Reading a nanobody interface

The target is a LytR/AlgR family response regulator transcription factor from Saccharicrinis fermentans, possibly just one domain of it: MNTEKVLLKNETCIKQVRYSDITHISICGDCSTFMLNDTSSFSLSKSLNEISKKLPDYFIRVNRNYIINSEHIQEFRYKSRKITLEGNITFTVSHRNLKLVKDTLSAISFNL

The starting binder is a nanobody (VHH): EVQLVESGGGLVQAGGSLRLSCVASGIIDDGHLIAWYRQPPGNERDWVATIYRGRENYADSVKGRFTVSRDNAKNTLYLQMNSLEPEDTATYYCWDFRNRIWGQGTLVTVSS

Predicted starting complex, target first:
Amino acid sequence: MNTEKVLLKNETCIKQVRYSDITHISICGDCSTFMLNDTSSFSLSKSLNEISKKLPDYFIRVNRNYIINSEHIQEFRYKSRKITLEGNITFTVSHRNLKLVKDTLSAISFNL
Amino acid sequence: EVQLVESGGGLVQAGGSLRLSCVASGIIDDGHLIAWYRQPPGNERDWVATIYRGRENYADSVKGRFTVSRDNAKNTLYLQMNSLEPEDTATYYCWDFRNRIWGQGTLVTVSS
């Protein structure tokens, strides 16, 4: 289990969270919003591109709007390009990112 | 900025072996996702193998014939290729998932 933490900062708040508590990150206008396991969220003024470079490699960009924590993935259906996370939250993987997502999951998961 | 340099490619007869190296210019650790890919002539680049946090993962087409390894002290990834087949002919690349950087590649040609 990854116990490492990341410090999230915006203009009003500092919040320390475990990487395992982050389910996904979304675009919110000019900012990005981290969604946590406990349904709380935290927004900061960095792009998904900037954020992606600073997160562990198992955080995967699935389309222009979302980065997901691949350790929360329950199912990925290739034809429909649908990823389902724990809690039954579903994301569509863009055609451009489909190969990257497949390759990342193959690379990081225990495969039978 | 990380740069990747592959080496060890060449011409080999079917049934032969080659060992490829991928040297990273920056520091890499077990959590740094760098993978082997290959691009057969006229085709897309396909994921081949990864070693990530001690876990080895392989594409179905190379399981049992290829072995991936990593030497973090040397910032190097290795690919041992045994029982080579003409279908393994390709340019072999390293891909850095974190920095989204390809190496320049090393050509492997397997003759009948």

Residues are numbered sequentially along each chain, without an antibody numbering scheme. The site combines a target helix, Lys99 to Ser109, with a neighboring loop carrying Asp57. All structures and binding outcomes here are computer predictions, not measurements. Each variant is built on and compared with the incumbent, the best design so far. Changed residues always belong to the binder.

1. Problem: Thr50 in CDR2 rests on target Ala107, and Phe97 in CDR3 on target Leu100, Asp103 and Thr104. What happens to binding with Thr50→Leu + Phe97→Ala? Solution: Predicted binding gets much weaker, and no reliable pose emerges. Leucine may crowd the helix, or alanine may leave a gap.

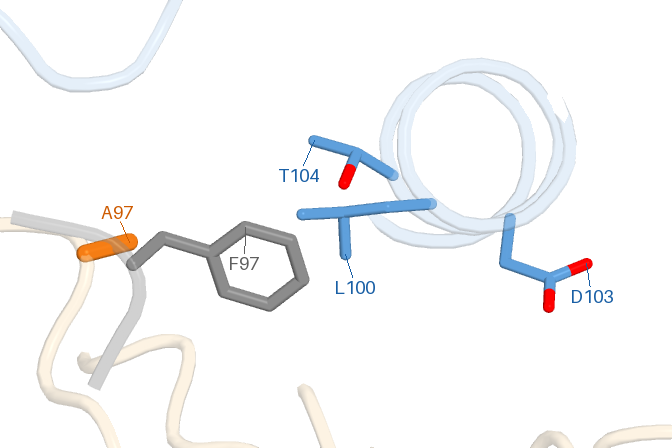
Phe97→Ala beside target Leu100, Asp103 and Thr104, with the old side chain gray, the new one orange and target residues blue. Here and below, any dashes link polar atoms that lie close in one sampled model; some don't hold up in repeat predictions, and the text doesn't count them.

2. Problem: Gly31 in CDR1 grazes target Asp57, while Thr50 meets target Ala107. Would Gly31→Arg + Thr50→Arg make the complex more or less stable? Solution: Far less stable, the model predicts, with no convincing placement. Both substitutions tried at 50 add bulk, so room near Ala107 may be limited, though neither is tested alone.

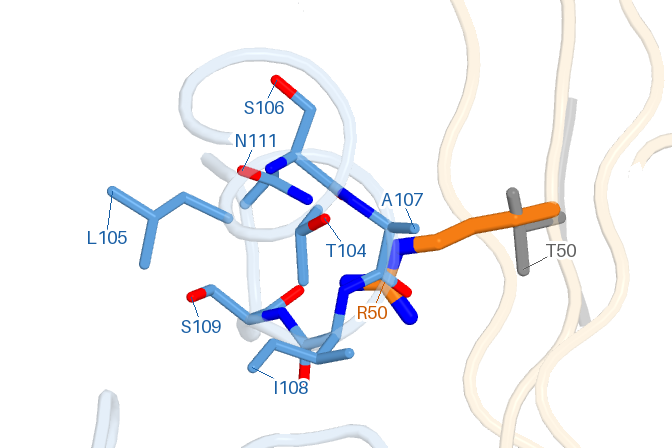
Thr50→Arg near target Ala107 and Ile108, with the variant overlaid on the earlier pose.

3. Problem: Gly31 skims target Asp57, and Tyr52 in CDR2 lies against target Ile108. What does Gly31→Pro + Tyr52→Glu do to the strength of the complex? Solution: It greatly weakens the modelled complex, leaving the pose uncertain. Glutamate is probably a poor partner for nonpolar isoleucine, and proline may distort CDR1.

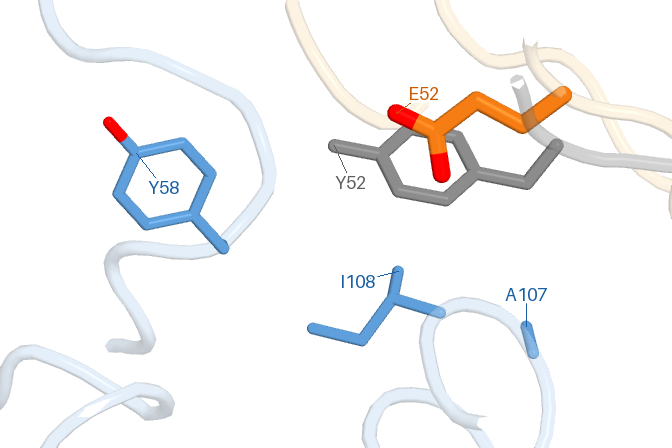
Tyr52→Glu near target Tyr58, Ala107 and Ile108.

4. Problem: Asp29 in CDR1 has no steady contact, whereas Arg98 in CDR3 forms a salt bridge with target Asp57. How does binding respond to Asp29→Thr + Arg98→Lys? Solution: It is predicted to weaken, with no dependable pose. Lysine keeps the charge but lacks arginine's broad hydrogen-bonding group, which may matter here.

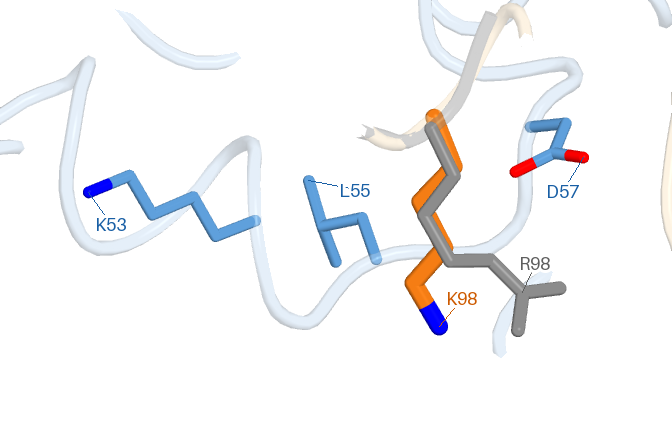
Arg98→Lys near target Lys53, Leu55 and Asp57.

5. Problem: Leu33 in CDR1 touches target Asp57, Ala107 and Ile108. Binder Asn57 in CDR2 hydrogen-bonds to target Asn111 and the backbone of Ser106, Ala107 and Ser109. Is the complex more or less stable with Leu33→Asn + Asn57→Pro? Solution: Much less stable in the prediction, and its arrangement is unresolved. Proline cannot donate those bonds, and asparagine likely covers the nonpolar patch poorly.

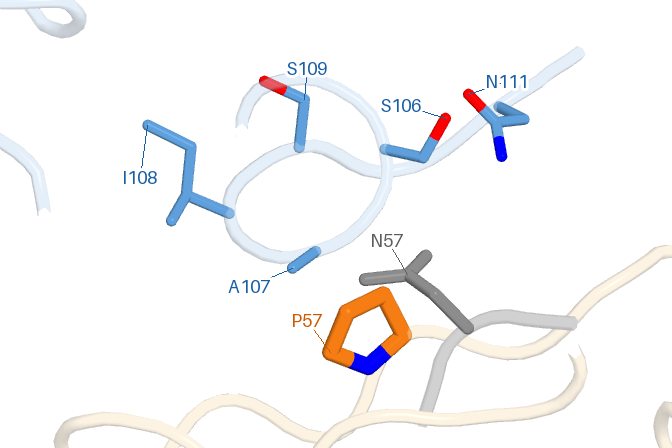
Asn57→Pro beside target Ser106, Ala107, Ser109 and Asn111.

6. Problem: Leu33 spans target Asp57, Ala107 and Ile108, while Phe97 covers target Leu100, Asp103 and Thr104. What does Leu33→Tyr + Phe97→Asn do to the complex? Solution: It strengthens predicted binding, and this variant becomes the incumbent. Tyr33 keeps leucine's contacts, including a backbone hydrogen bond to Asp57, and adds Thr104. Binder Asn97 hydrogen-bonds to Asp57. Binder Arg53, Trp95 and Arg98 gain contacts with target Tyr58, Leu100 and Lys53, respectively, although hydrogen bonds to target Lys99 and Ser106 disappear. The ring may take over helix packing while position 97 serves the loop.

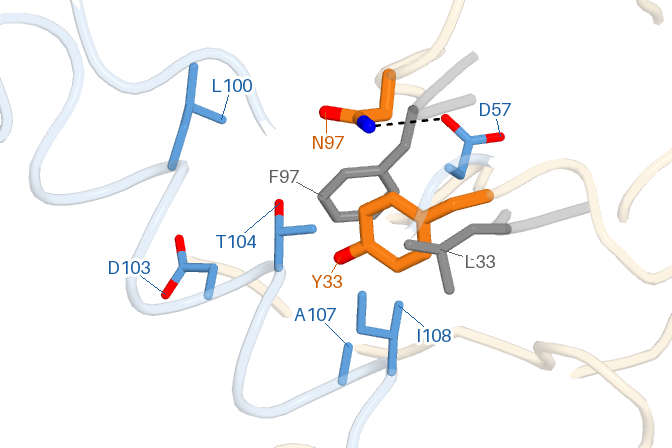
Leu33→Tyr + Phe97→Asn among target Asp57, Leu100, Thr104, Ala107 and Ile108.

7. Problem: Tyr33 bridges the target's loop and helix, and Arg53 in CDR2 leans on target Tyr58. What happens to binding with Tyr33→Phe + Arg53→Lys? Solution: Predicted binding falls sharply, without a trustworthy pose. The missing hydroxyl or the loss of arginine's flat group against Tyr58 could be responsible.

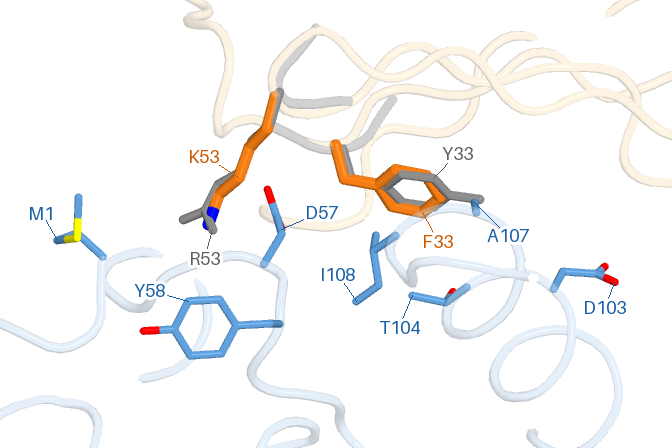
Tyr33→Phe + Arg53→Lys near target Asp57, Tyr58, Ala107 and Ile108.

8. Problem: Tyr33 contacts target Asp57, Thr104, Ala107 and Ile108. Arg100 in CDR3 touches target Arg61 and hydrogen-bonds to the target's Asn97. Would Tyr33→Trp + Arg100→Ser raise or lower stability? Solution: Computed stability drops. Trp33 keeps the same partners, but Ser100 has none. Binder Asn97 loses its bond to Asp57, and Trp95 and Arg98 lose target Leu100 and Lys53, despite gains elsewhere along the helix. The larger ring may displace CDR3.

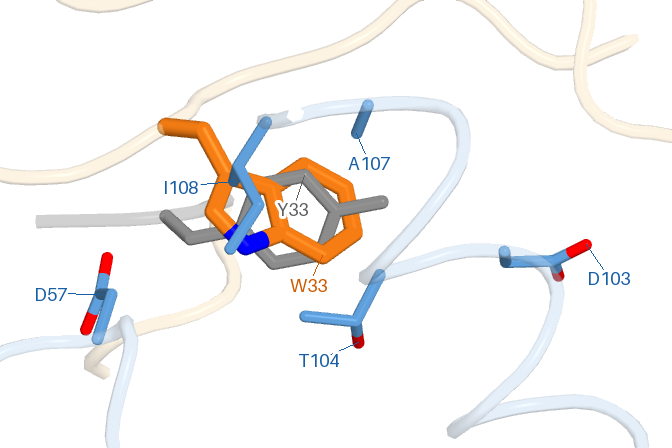
Tyr33→Trp against target Asp57, Thr104, Ala107 and Ile108.

9. Problem: Binder Asn97 hydrogen-bonds to target Asp57, and Asn99 in CDR3 brushes target Lys53. What does Asn97→Asp + Asn99→Tyr do to the strength of the complex? Solution: It weakens it greatly in the model, which settles on no clear pose. Repulsion between Asp97 and target Asp57 is plausible, though tyrosine's bulk could contribute.

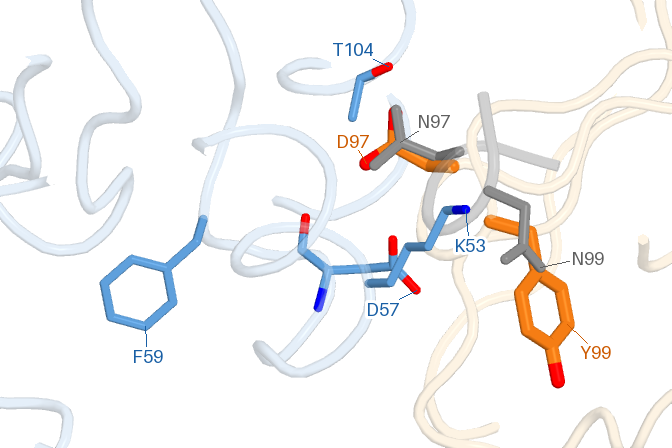
Asn97→Asp + Asn99→Tyr near target Lys53 and Asp57, with the variant overlaid on the earlier pose.

10. Problem: Tyr52 sits against target Ile108, and Arg53 against target Tyr58. How does binding fare with Tyr52→Phe + Arg53→Asn? Solution: It is expected to be far weaker, and the placement is unreliable. Phenylalanine could still cover Ile108, so suspicion leans toward losing Arg53, a feature shared with variant 7.

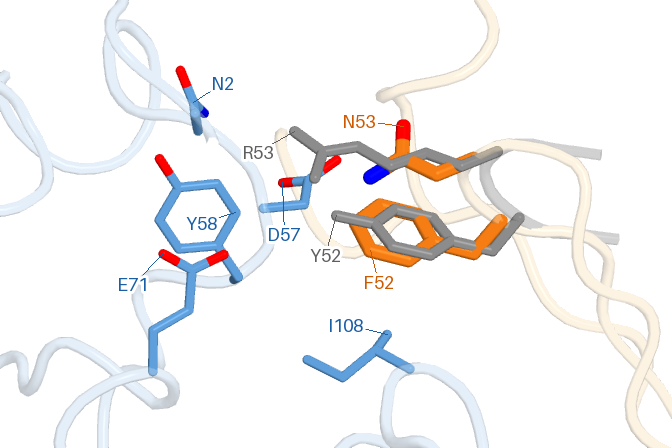
Tyr52→Phe + Arg53→Asn near target Asp57, Tyr58 and Ile108.

11. Problem: Binder Asn97 and Arg98 both bond to target Asp57, and Arg98 also touches target Lys53. Is the complex more or less stable with Asn97→Phe + Arg98→Lys? Solution: Far less stable, by prediction, with no firm pose. Phenylalanine cannot replace the hydrogen bond and may compete with Tyr33 for space, while lysine may hold Asp57 less well.

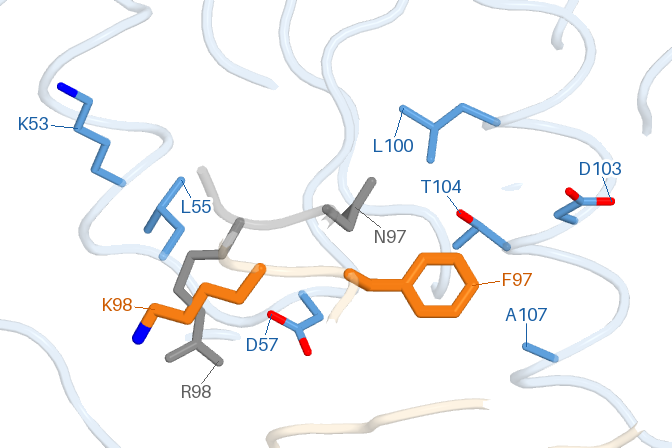
Asn97→Phe + Arg98→Lys near target Lys53, Asp57, Leu100 and Thr104.

12. Problem: Arg98 holds target Asp57 by a salt bridge and a backbone hydrogen bond, while Arg100 meets target Arg61 and Asn97. What does Arg98→Lys + Arg100→Leu do to the complex? Solution: It sharply weakens predicted binding. Lys98 still touches target Lys53 and Asp57 but makes neither bond, and Leu100 only grazes target Asn49. Binder Asn97 also releases Asp57. Charge alone seems insufficient at 98.

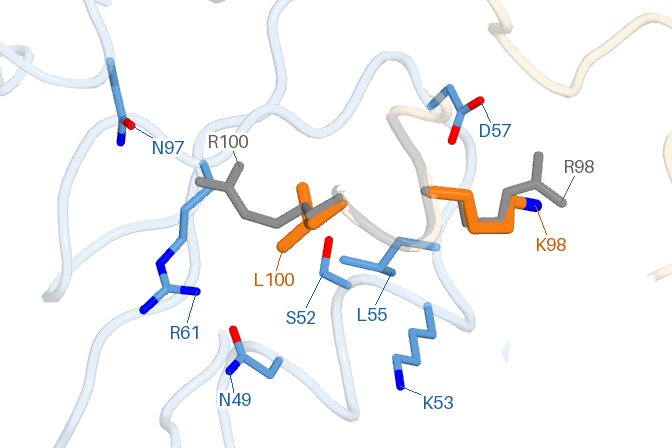
Arg98→Lys + Arg100→Leu near target Asn49, Lys53, Asp57, Arg61 and Asn97.

13. Problem: Binder Asn97 hydrogen-bonds to target Asp57, and Arg100 contacts target Arg61 and Asn97. What happens to binding with Asn97→Lys + Arg100→Asp? Solution: Predicted binding improves, and both changes join the incumbent. Lys97 forms a salt bridge with target Asp57, hydrogen-bonds to the backbone of Asp57 and Phe59, and lies along Ile60 and Thr104. Asp100 has no steady partner. Arg98 gives up its backbone bond, while Tyr52 gains target Asp57 and framework Arg45 regains target Lys99. Lysine's reach and charge probably suit this oxygen-rich spot, though the two changes are not separated.

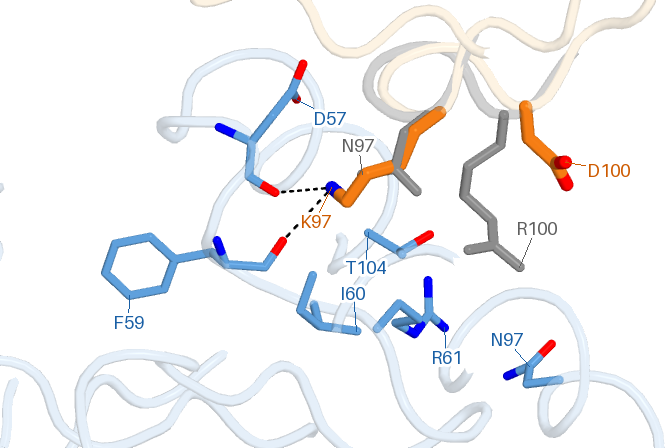
Asn97→Lys + Arg100→Asp near target Asp57, Phe59, Ile60, Arg61 and Thr104.

14. Problem: Arg53 rests on target Tyr58. Arg55 in CDR2 touches target Asn111 and hydrogen-bonds to the backbone of Ile108. Would Arg53→Ile + Arg55→Val make the complex more or less stable? Solution: Much less stable in the model, with no credible pose. These shorter, branched side chains likely cannot reproduce the arginines' reach or polar contacts.

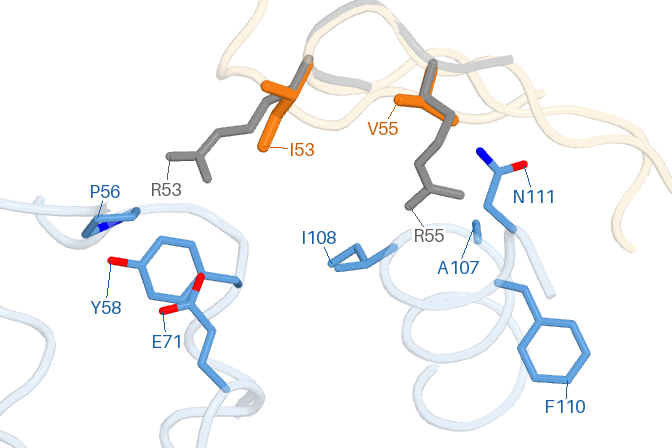
Arg53→Ile + Arg55→Val near target Tyr58, Ile108 and Asn111, with the variant overlaid on the earlier pose.

15. Problem: Tyr33 covers target Asp57, Thr104, Ala107 and Ile108, and Arg55 bonds to the Ile108 backbone. What does Tyr33→Phe + Arg55→Lys do to the strength of the complex? Solution: Nothing notable is predicted, so the incumbent stays. Phe33 preserves tyrosine's contacts, while Lys55 loses the bond and only skims the helix end. Both the hydroxyl and that bond seem dispensable, pointing to Arg53→Lys in variant 7, although the background differs.

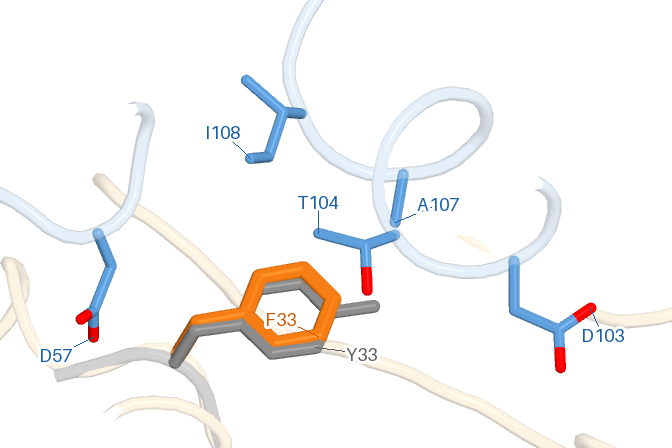
Tyr33→Phe against target Asp57, Thr104, Ala107 and Ile108.

16. Problem: Arg53 contacts target Tyr58, while Arg98 touches target Lys53 and pairs with Asp57. What becomes of binding with Arg53→Lys + Arg98→Asp? Solution: Predicted binding gets far weaker, and the pose is undetermined. Aspartate likely turns attraction to Asp57 into repulsion, and losing Arg53 may compound this.

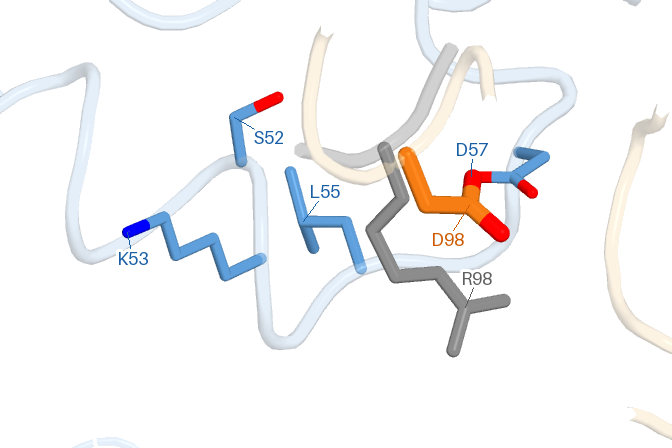
Arg98→Asp near target Lys53, Leu55 and Asp57, with the variant overlaid on the earlier pose.

17. Problem: Tyr33 links target Asp57 to the helix, and Lys97 bonds to target Asp57 and Phe59. Is the complex more or less stable with Tyr33→Leu + Lys97→Phe? Solution: Far less stable, as modelled, with no secure placement. Restoring these two starting residues presumably sacrifices both the ring's wider coverage and lysine's polar bonds.

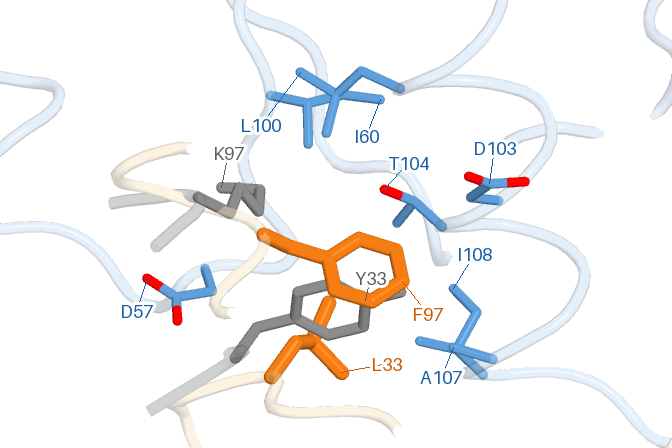
Tyr33→Leu + Lys97→Phe among target Asp57, Ile60, Leu100, Thr104 and Ile108.

The best design overall is variant 13, which differs from the start by Leu33→Tyr + Phe97→Lys + Arg100→Asp. It is predicted to bind far better, with moderate confidence in its interface: EVQLVESGGGLVQAGGSLRLSCVASGIIDDGHYIAWYRQPPGNERDWVATIYRGRENYADSVKGRFTVSRDNAKNTLYLQMNSLEPEDTATYYCWDKRNDIWGQGTLVTVSS

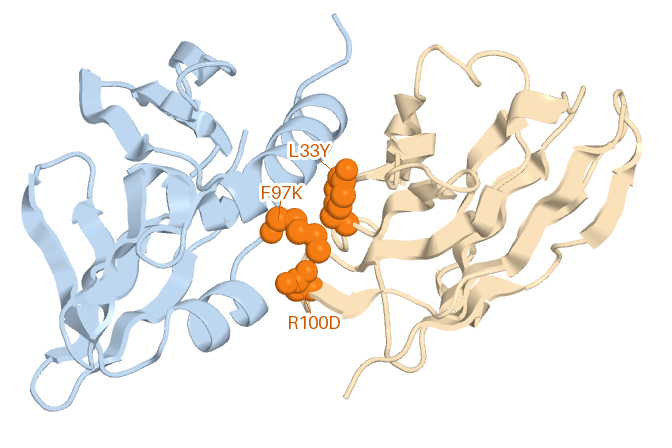
The whole final complex, with the target pale blue, the binder pale orange and side chains that differ from the start as orange spheres.

What does this target want? The predictions favor surrounding target Asp57 with positive hydrogen-bond donors, lysine at binder position 97 and arginine at 98. At 33 they favor tyrosine or phenylalanine, reaching from Asp57 to Thr104, Ala107 and Ile108. In CDR2, they favor keeping Arg53 on target Tyr58, Tyr52 on Ile108, compact Thr50 on Ala107, and Asn57 bonded to the helix backbone. Binder Tyr37, Trp47, Trp95 and Trp102 cover the helix around target Leu100 and Asp103, and Arg45 and Asp46 engage Lys99, but none of these is varied. Position 55 appears to tolerate lysine, and 100 needs no steady contact.

The predictions disfavor acids at 97 or 98, replacing Arg53 or Arg98 even with lysine, extra bulk at 50, proline at 57 and tryptophan at 33. Because every change is tested in a pair, each of these preferences remains an inference.